Scientist: How does an antibody grip a surface crowded with carboxylates, which are costly to strip of water, while also covering the hydrophobic side chains among them? That is the problem at this site on a SecDF P1 head subdomain domain-containing protein from a Phycisphaerae bacterium.

The target sequence is: MRIRFILILLPLLMLGCNNSTGELFAIKPAWTMKMSGLTHYSLGNGLQIWVQESPIVTATDIKTARFVTDDLGNPAVRITLDPRGAERMSRFTEGHVSQPLAVFVDEALISAPVVTGQIGPDFLVMGLGDKSHAESFAERVGEMDLE

The starting antibody Fv is: VH: QVQLQQSGADLVRPGASVKLSCTASGFSLRNYYIHWVKQRPEQGLEWIGRILAKNGKTKYAPKFQDKATLTADTSSNTAYLQLSSLTSEDTAVYYCGRNELLISWGQGTTLTVSS VL: DIVMTQSQKLMSTSVGDRVSITCKASQIVSSSLAWYQQKPGQSPKPLIYLASNRHTGVPDRFTGSGSGTDFTLTINNVQSDDLADYFCLQYSSDPWTFGAGTKLELK

Folding the sequences together gives this model.
Amino acid sequence: MRIRFILILLPLLMLGCNNSTGELFAIKPAWTMKMSGLTHYSLGNGLQIWVQESPIVTATDIKTARFVTDDLGNPAVRITLDPRGAERMSRFTEGHVSQPLAVFVDEALISAPVVTGQIGPDFLVMGLGDKSHAESFAERVGEMDLE
Amino acid sequence: QVQLQQSGADLVRPGASVKLSCTASGFSLRNYYIHWVKQRPEQGLEWIGRILAKNGKTKYAPKFQDKATLTADTSSNTAYLQLSSLTSEDTAVYYCGRNELLISWGQGTTLTVSS
Amino acid sequence: DIVMTQSQKLMSTSVGDRVSITCKASQIVSSSLAWYQQKPGQSPKPLIYLASNRHTGVPDRFTGSGSGTDFTLTINNVQSDDLADYFCLQYSSDPWTFGAGTKLELK
């Protein structure tokens, strides 16, 4: 018989766990120039961006997520935002043309697409590597409690 | 802040079973895969498998399919690795890690199997 | 299973040098490759994901390159703090598999 003392873990009161769903997915404002108060990130292709850490949308704004293949056969995830998230995305991107958005999955920056126009409730998330990773991501965010 | 806290070092007899724990703090385990990795000095790192806590879905490496059982309890925010029929080959450090990029690792649990 | 081969088990270097650590996959893994640093008694620390992206807080002297089957971690201007073991991981297909590691030490 082993004797262990595991301290802590408030049984029920661990409800204080915060908004961990935001860590699964976030889209954040970004610029290609250094600005005060922004965090610097580099992508493997040499792209340098400066990111506002307050997200435009997070996983809690996702209504549906589905694995798809883009027109070139690459794996992707189709995201549909709920109405509130879609409004925030649309409103922000209307004024953000020619600058990037920072797309975070699992707390890692995976892409920084340049905004070419106002973005609605439906869009693709690319840059997840291969099919299995894209399917895993869609599964995890697509089964989230929306309550 | 975000942490995976693993259970303490264990010394067990051959033939026994053990259940190692990995408790998340600073985030809810529910929507994350927790991966388990075995490390031995001469054998390096070996992926054991993963579990998605909210629905209990698992995937195992073939060599661990009859050795390891992964479970998770979202109410205690804890994932578990159970190892059965222990032998000296199970002596190792076991790590848990969060998500597909293993961006957060627990501190490791040293398991020693000795008569 | 995809075998990840790090042909150099041990590399000797000096502070200020440029070092390249290689990892070769037995099958195509596209860009689903990561690099980790590990020091004695510590958990692995993530360095690179998706073959070439640095994790937050990783110095820019660490760069990942390659695709398909041939991958390289390059450390420019080696510092004494960089002396550690380095592992690659493929996470393209199950089971996930690690390279055996390359130990970087001072001459």

Colleague: All the structures and outcomes here are computed predictions, untested by experiment. Numbering runs sequentially along each chain, without an antibody numbering scheme.

Scientist: Compared with the starting design, does heavy-chain Y33E/L101D improve binding?

Colleague: No, predicted binding declines sharply. In CDR-H1, Tyr33 hydrogen-bonds to target Glu139 and rests against target Arg140, while Leu101 in CDR-H3 grazes target Ala108 and His133. The variant has no reliable bound arrangement, so its contacts are unknown. Two more carboxylates may be repelled by this acidic site, but neither replacement can be blamed alone. The start remains the working design.

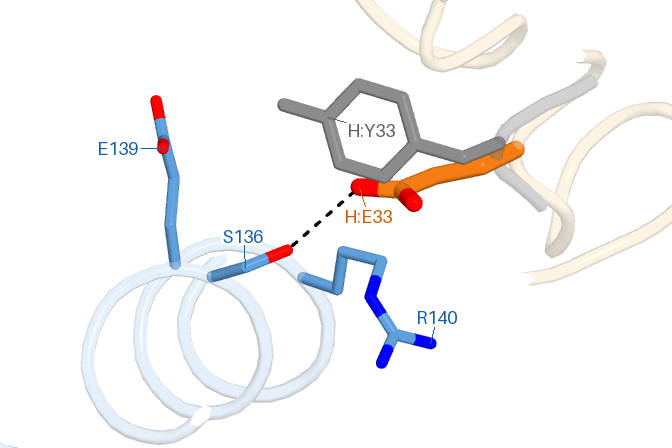
Heavy-chain Y33E, with the old side chain in gray, the new one in orange, and target Ser136, Glu139 and Arg140 in blue. In every panel, a dashed line is a polar contact in that particular model; the description keeps to bonds found in a majority of the models.

Scientist: Suppose heavy-chain Y32M is introduced. What happens to binding?

Colleague: It likely improves. Tyr32 in CDR-H1 hydrogen-bonds to target Glu23 and the Ser20 backbone, and lies against target Leu24. Methionine gives up both bonds and packs against Glu23 and Leu24. Elsewhere, heavy-chain Glu100 gains a hydrogen bond to target His133, and light-chain Ser92 loses its backbone bond to target Ser132. A flexible nonpolar side chain may fit here better than a rigid ring. Y32M enters the working design.

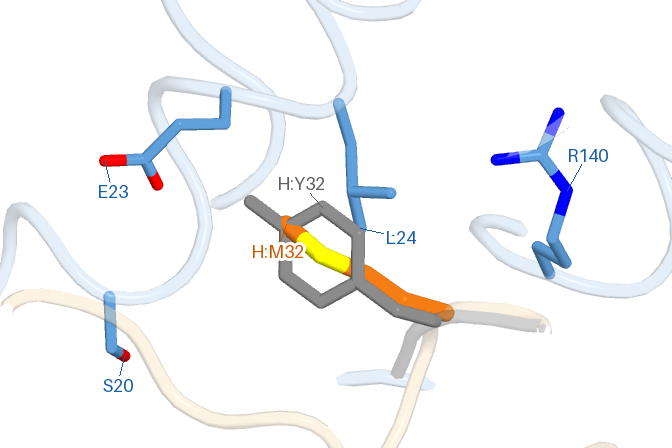
Heavy-chain Y32M with target Ser20, Glu23, Leu24 and Arg140.

Scientist: What consequence does light-chain Y49L have?

Colleague: Predicted binding becomes much weaker. This framework tyrosine covers target Ala108 and Leu109 and hydrogen-bonds to the Leu109 backbone. With leucine, the antibody cannot be placed with confidence. That target strand seems to need a broad ring, a hydroxyl or both, so tyrosine stays.

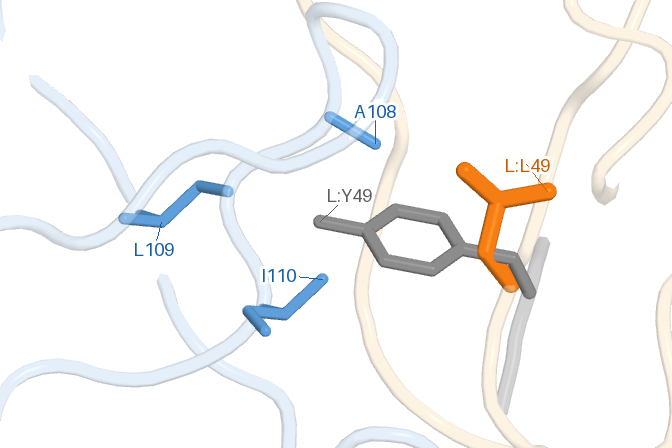
Light-chain Y49L with target Ala108, Leu109 and Ile110.

Scientist: Does binding get worse or better with light-chain S92R?

Colleague: Much worse, the prediction says. Ser92 in CDR-L3 hydrogen-bonds to target Asp130. Arginine forms a salt bridge there and a backbone hydrogen bond to target Ser132, but the antibody shifts. Heavy-chain Asn31, Met32 and Lys54 lose contacts with target Leu24, Glu23 and Glu139, respectively. Accommodating the long side chain apparently costs more than the charge pair returns, and serine is kept.

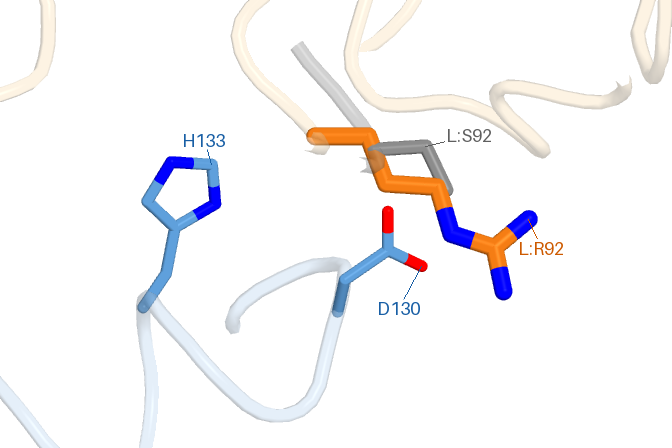
Light-chain S92R with target Asp130 and His133.

Scientist: Up, down or flat: how does heavy-chain N31V/R98H affect binding?

Colleague: Flat, as modelled. Asn31 in CDR-H1 touches target Leu24 and Met144, and valine keeps only Met144. Arg98 in CDR-H3 forms a salt bridge with target Glu107, which histidine hardly reaches. Light-chain Ser92 regains its bond to target Ser132, while heavy-chain Lys54 and light-chain Ser30 lose hydrogen bonds. The contacts do not explain why these losses cost so little. Neither replacement is carried forward.

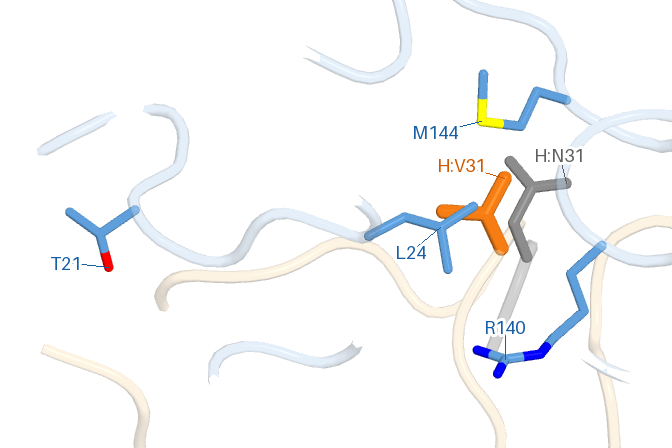
Heavy-chain N31V with target Thr21, Leu24, Arg140 and Met144.

Scientist: Against the working design, does heavy-chain L52R with light-chain S92Y improve binding?

Colleague: No, computed binding falls steeply, and both are set aside. Leu52 in CDR-H2 leans on target Arg140, and light-chain Ser92 bonds to target Asp130. No trustworthy pose emerges for the variant. Arginine might repel Arg140, or tyrosine might be too bulky at light-chain 92, as arginine seems to be. The pair cannot separate these possibilities.

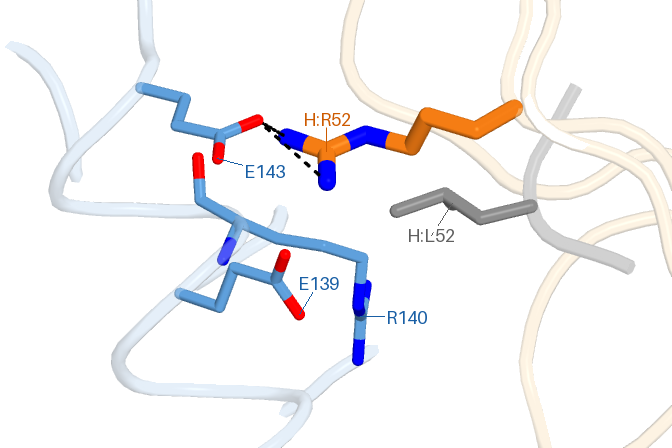
Heavy-chain L52R with target Glu139, Arg140 and Glu143.

Scientist: Suppose the binder takes heavy-chain N99T. What happens?

Colleague: Little change is expected. Asparagine and threonine at this CDR-H3 position both sit against target Asp106, suggesting that either small polar side chain serves. The working design keeps asparagine.

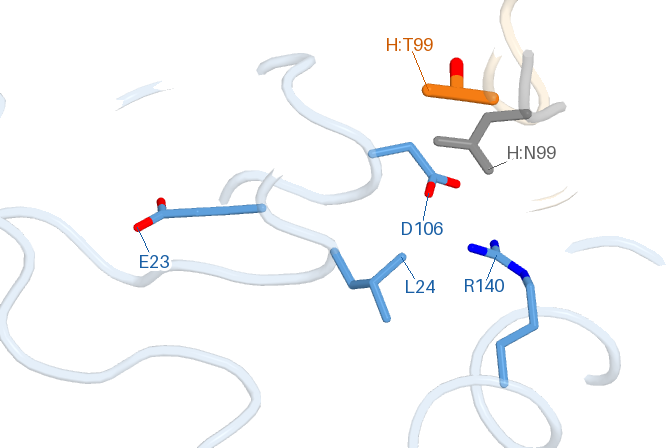
Heavy-chain N99T with target Glu23, Leu24, Asp106 and Arg140.

Scientist: What does heavy-chain L101H with light-chain L50S do to binding?

Colleague: It becomes far weaker in the prediction. Heavy-chain Leu101 only brushes target Ala108, whereas histidine packs against target His133. Leu50 in CDR-L2 skims target Ile110 and the Gly127 to Gly129 loop, whereas serine meets Gly129 and hydrogen-bonds to target Asp130.

However, light-chain Ser30, Tyr49 and Tyr91 lose contacts with target Asp130, Leu109 and His133, respectively. Heavy-chain Glu100 gains a salt bridge to target Arg140 but comes close to the like charge of target Asp106. These side effects may outweigh the local gains. Both leucines stay.

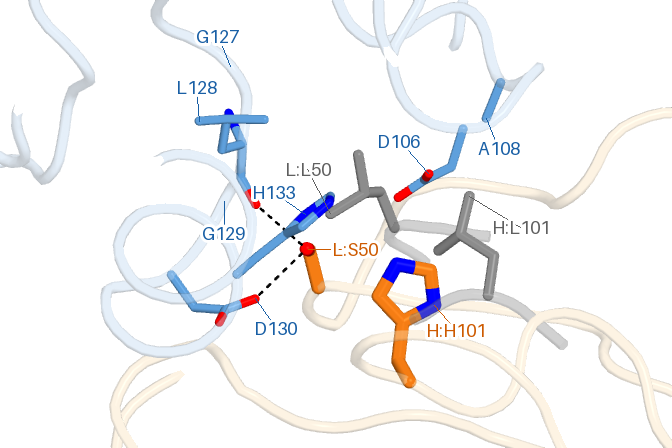
Light-chain L50S and heavy-chain L101H with target Asp106, Ala108, Gly127 to Asp130, and His133.

Scientist: Up, down or flat for heavy-chain R98E?

Colleague: Far down, by prediction. The replacement reverses the charge that pairs with target Glu107, and no dependable complex results. Since the variant containing histidine here holds level, repulsion is a likelier cause than simply losing the salt bridge. Arginine remains.

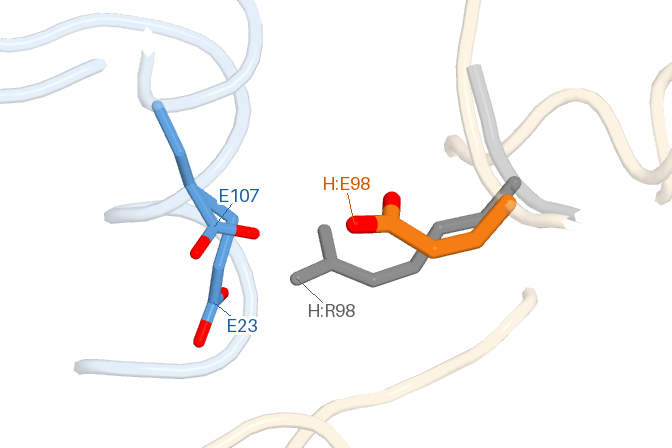
Heavy-chain R98E laid onto the earlier design's pose, with target Glu23 and Glu107.

Scientist: Does light-chain L50N improve on the working design?

Colleague: No, predicted binding declines. Of leucine's faint contacts with target Ile110 and Gly127 to Gly129, asparagine retains only Gly127. Heavy-chain Asn99 gains a hydrogen bond to the target Asp106 backbone, evidently without compensating. Both variants with a polar residue at light-chain 50 lose ground, suggesting that even loose hydrophobic cover is useful there. Leucine is retained.

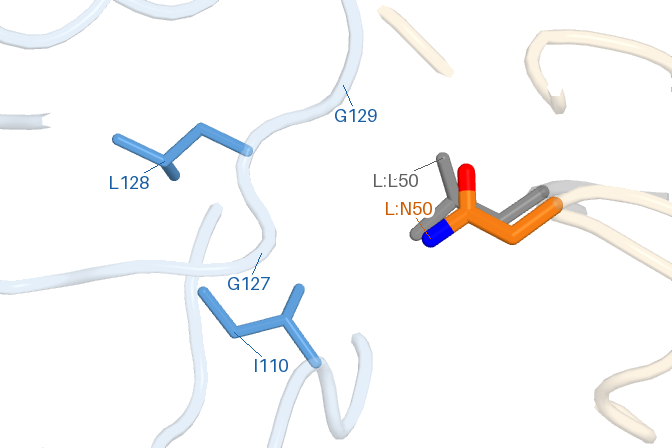
Light-chain L50N with target Ile110, Gly127, Leu128 and Gly129.

Scientist: Suppose light-chain Y91M is introduced. How does binding respond?

Colleague: It is expected to improve. Tyr91 in CDR-L3 packs against target His133 and makes a backbone hydrogen bond to it, while methionine merely grazes target Ser132. The gains appear in the heavy chain: Lys57 forms a salt bridge with target Glu143, and Asn99 and Leu101 engage target Asp106. Heavy-chain Asn31, Leu52 and Lys54 each lose a contact, though. Removing the ring may let the interface settle differently, but the contacts give no clear cause. Y91M joins heavy-chain Y32M in the working design.

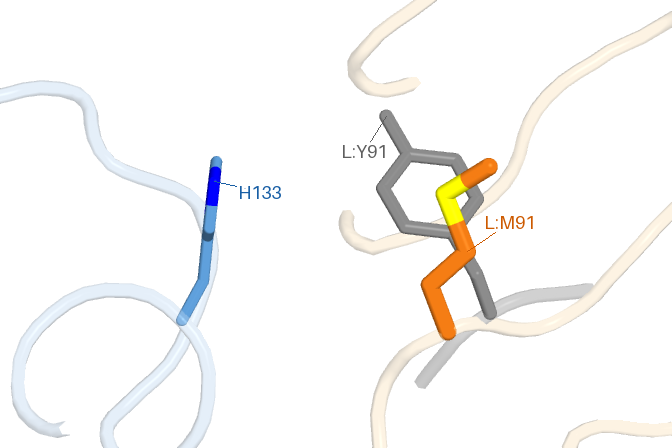
Light-chain Y91M with target His133.

Scientist: What consequence does heavy-chain S28A/I103T have?

Colleague: Modelled binding becomes much weaker. Ser28 in CDR-H1 touches target Asn19, and alanine finds no lasting partner. Ile103 in CDR-H3 lies against target Glu107, while threonine scarcely reaches target Asp106. Heavy-chain Asn31, Met32 and Leu52 gain packing, but the heavy-chain Lys57 salt bridge goes. Losing isoleucine's nonpolar bulk could matter, although its effect is not isolated. The pair is dropped.

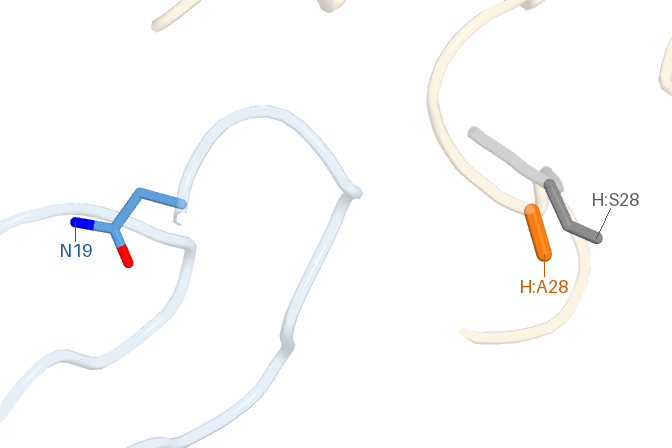
Heavy-chain S28A with target Asn19.

Scientist: Is binding worse or better with light-chain W96Y?

Colleague: Far worse, as computed. Trp96 in CDR-L3 has no persistent target contact, and tyrosine just brushes target His133. Hydrogen bonds appear elsewhere, to target Asp130, His133 and Ser136, while heavy-chain Lys57 and Leu101 lose their hold on target Glu143 and Asp106. That exchange does not readily explain so large a drop. This position commonly lies where the two antibody chains meet, so tryptophan may support the binding loops. It stays.

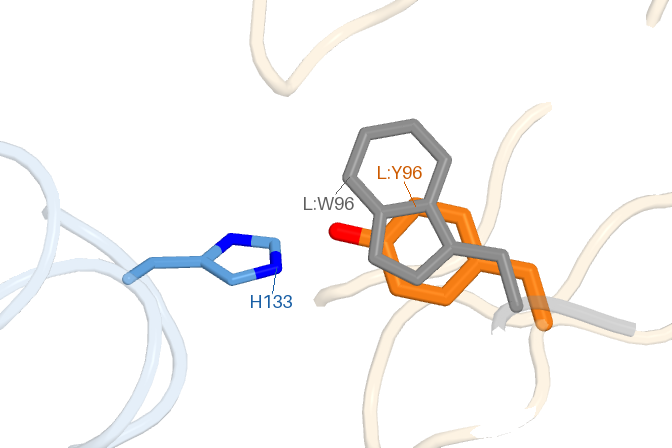
Light-chain W96Y with target His133.

Scientist: Up, down or flat with heavy-chain S28E?

Colleague: Flat, in the prediction. Serine's contact with target Asn19 gives way to glancing contacts with target Ser20 and Glu23. Heavy-chain Asn31 and Leu52 regain packing and heavy-chain Tyr33 bonds to target Glu139, while the heavy-chain Lys57 salt bridge is lost. Serine is kept but seems dispensable, which points tentatively to I103T as the trouble in S28A/I103T.

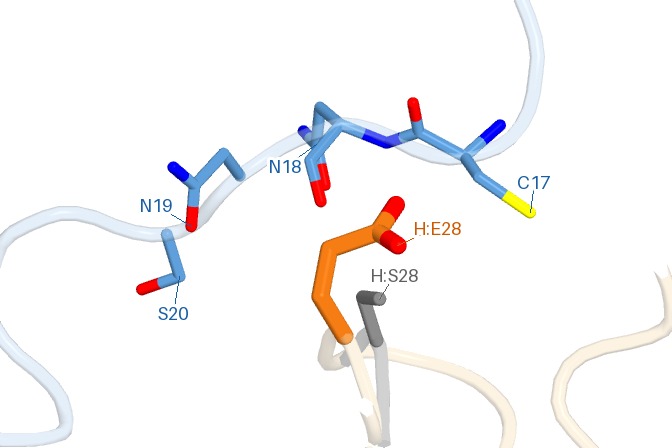
Heavy-chain S28E with target Cys17, Asn18, Asn19 and Ser20.

Scientist: Compared with the working design, does heavy-chain Y33H with light-chain S32R improve binding?

Colleague: Yes, predicted binding improves. Histidine preserves tyrosine's packing against target Arg140 and adds a hydrogen bond to target Ser136. In CDR-L1, Ser32 offers a hydrogen bond to target Asp130. Arginine makes that a salt bridge, bonds to target Ser132 and lies along target Gly129, Asp130 and His133. Heavy-chain Phe27, Met32 and Leu52 gain packing, while heavy-chain Lys54 and Lys57 let go of target Glu143. A long cation plausibly suits the acidic loop from this position, but the credit belongs to the pair, and both are adopted.

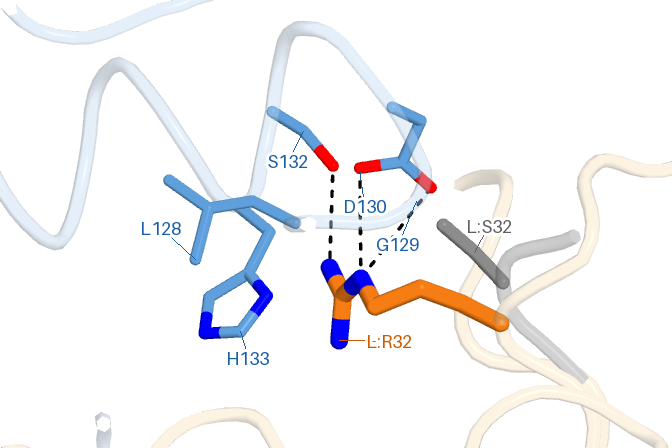
Light-chain S32R with target Leu128, Gly129, Asp130, Ser132 and His133.

Scientist: Which design is best overall?

Colleague: The one with heavy-chain Y32M/Y33H and light-chain S32R/Y91M. It is predicted to bind far better than the start, and its interface is modelled with confidence.

Its sequence is: VH: QVQLQQSGADLVRPGASVKLSCTASGFSLRNMHIHWVKQRPEQGLEWIGRILAKNGKTKYAPKFQDKATLTADTSSNTAYLQLSSLTSEDTAVYYCGRNELLISWGQGTTLTVSS VL: DIVMTQSQKLMSTSVGDRVSITCKASQIVSSRLAWYQQKPGQSPKPLIYLASNRHTGVPDRFTGSGSGTDFTLTINNVQSDDLADYFCLQMSSDPWTFGAGTKLELK

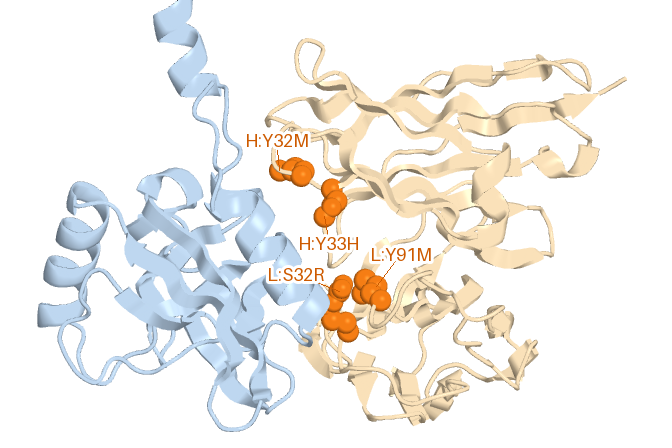
The final complex, with the target in pale blue, the binder in pale orange, and side chains that differ from the start as orange spheres.

Scientist: So what does this target want from a binder?

Colleague: The predictions favor well-placed positive charges: light-chain Arg32 at target Asp130, heavy-chain Arg98 at target Glu23 and Glu107, and heavy-chain Arg30, never varied, at target Asp145 and Glu147. They favor light-chain Tyr49 and Leu50 over the target's hydrophobic Ala108 to Ile110 strand, flexible heavy-chain Met32 on target Leu24, and a hydrogen-bonding ring at heavy-chain 33 beside target Arg140. Around these they prefer methionine at light-chain 91, tryptophan at light-chain 96 and a small residue at light-chain 92. Nonpolar heavy-chain 52, 101 and 103 look worth keeping, though that evidence comes only from paired replacements.

They disfavor an acid facing target Glu107, polar replacements at light-chain 50 and bulk at light-chain 92. A new salt bridge or hydrogen bond has to be weighed against what the rest of the interface gives up for it.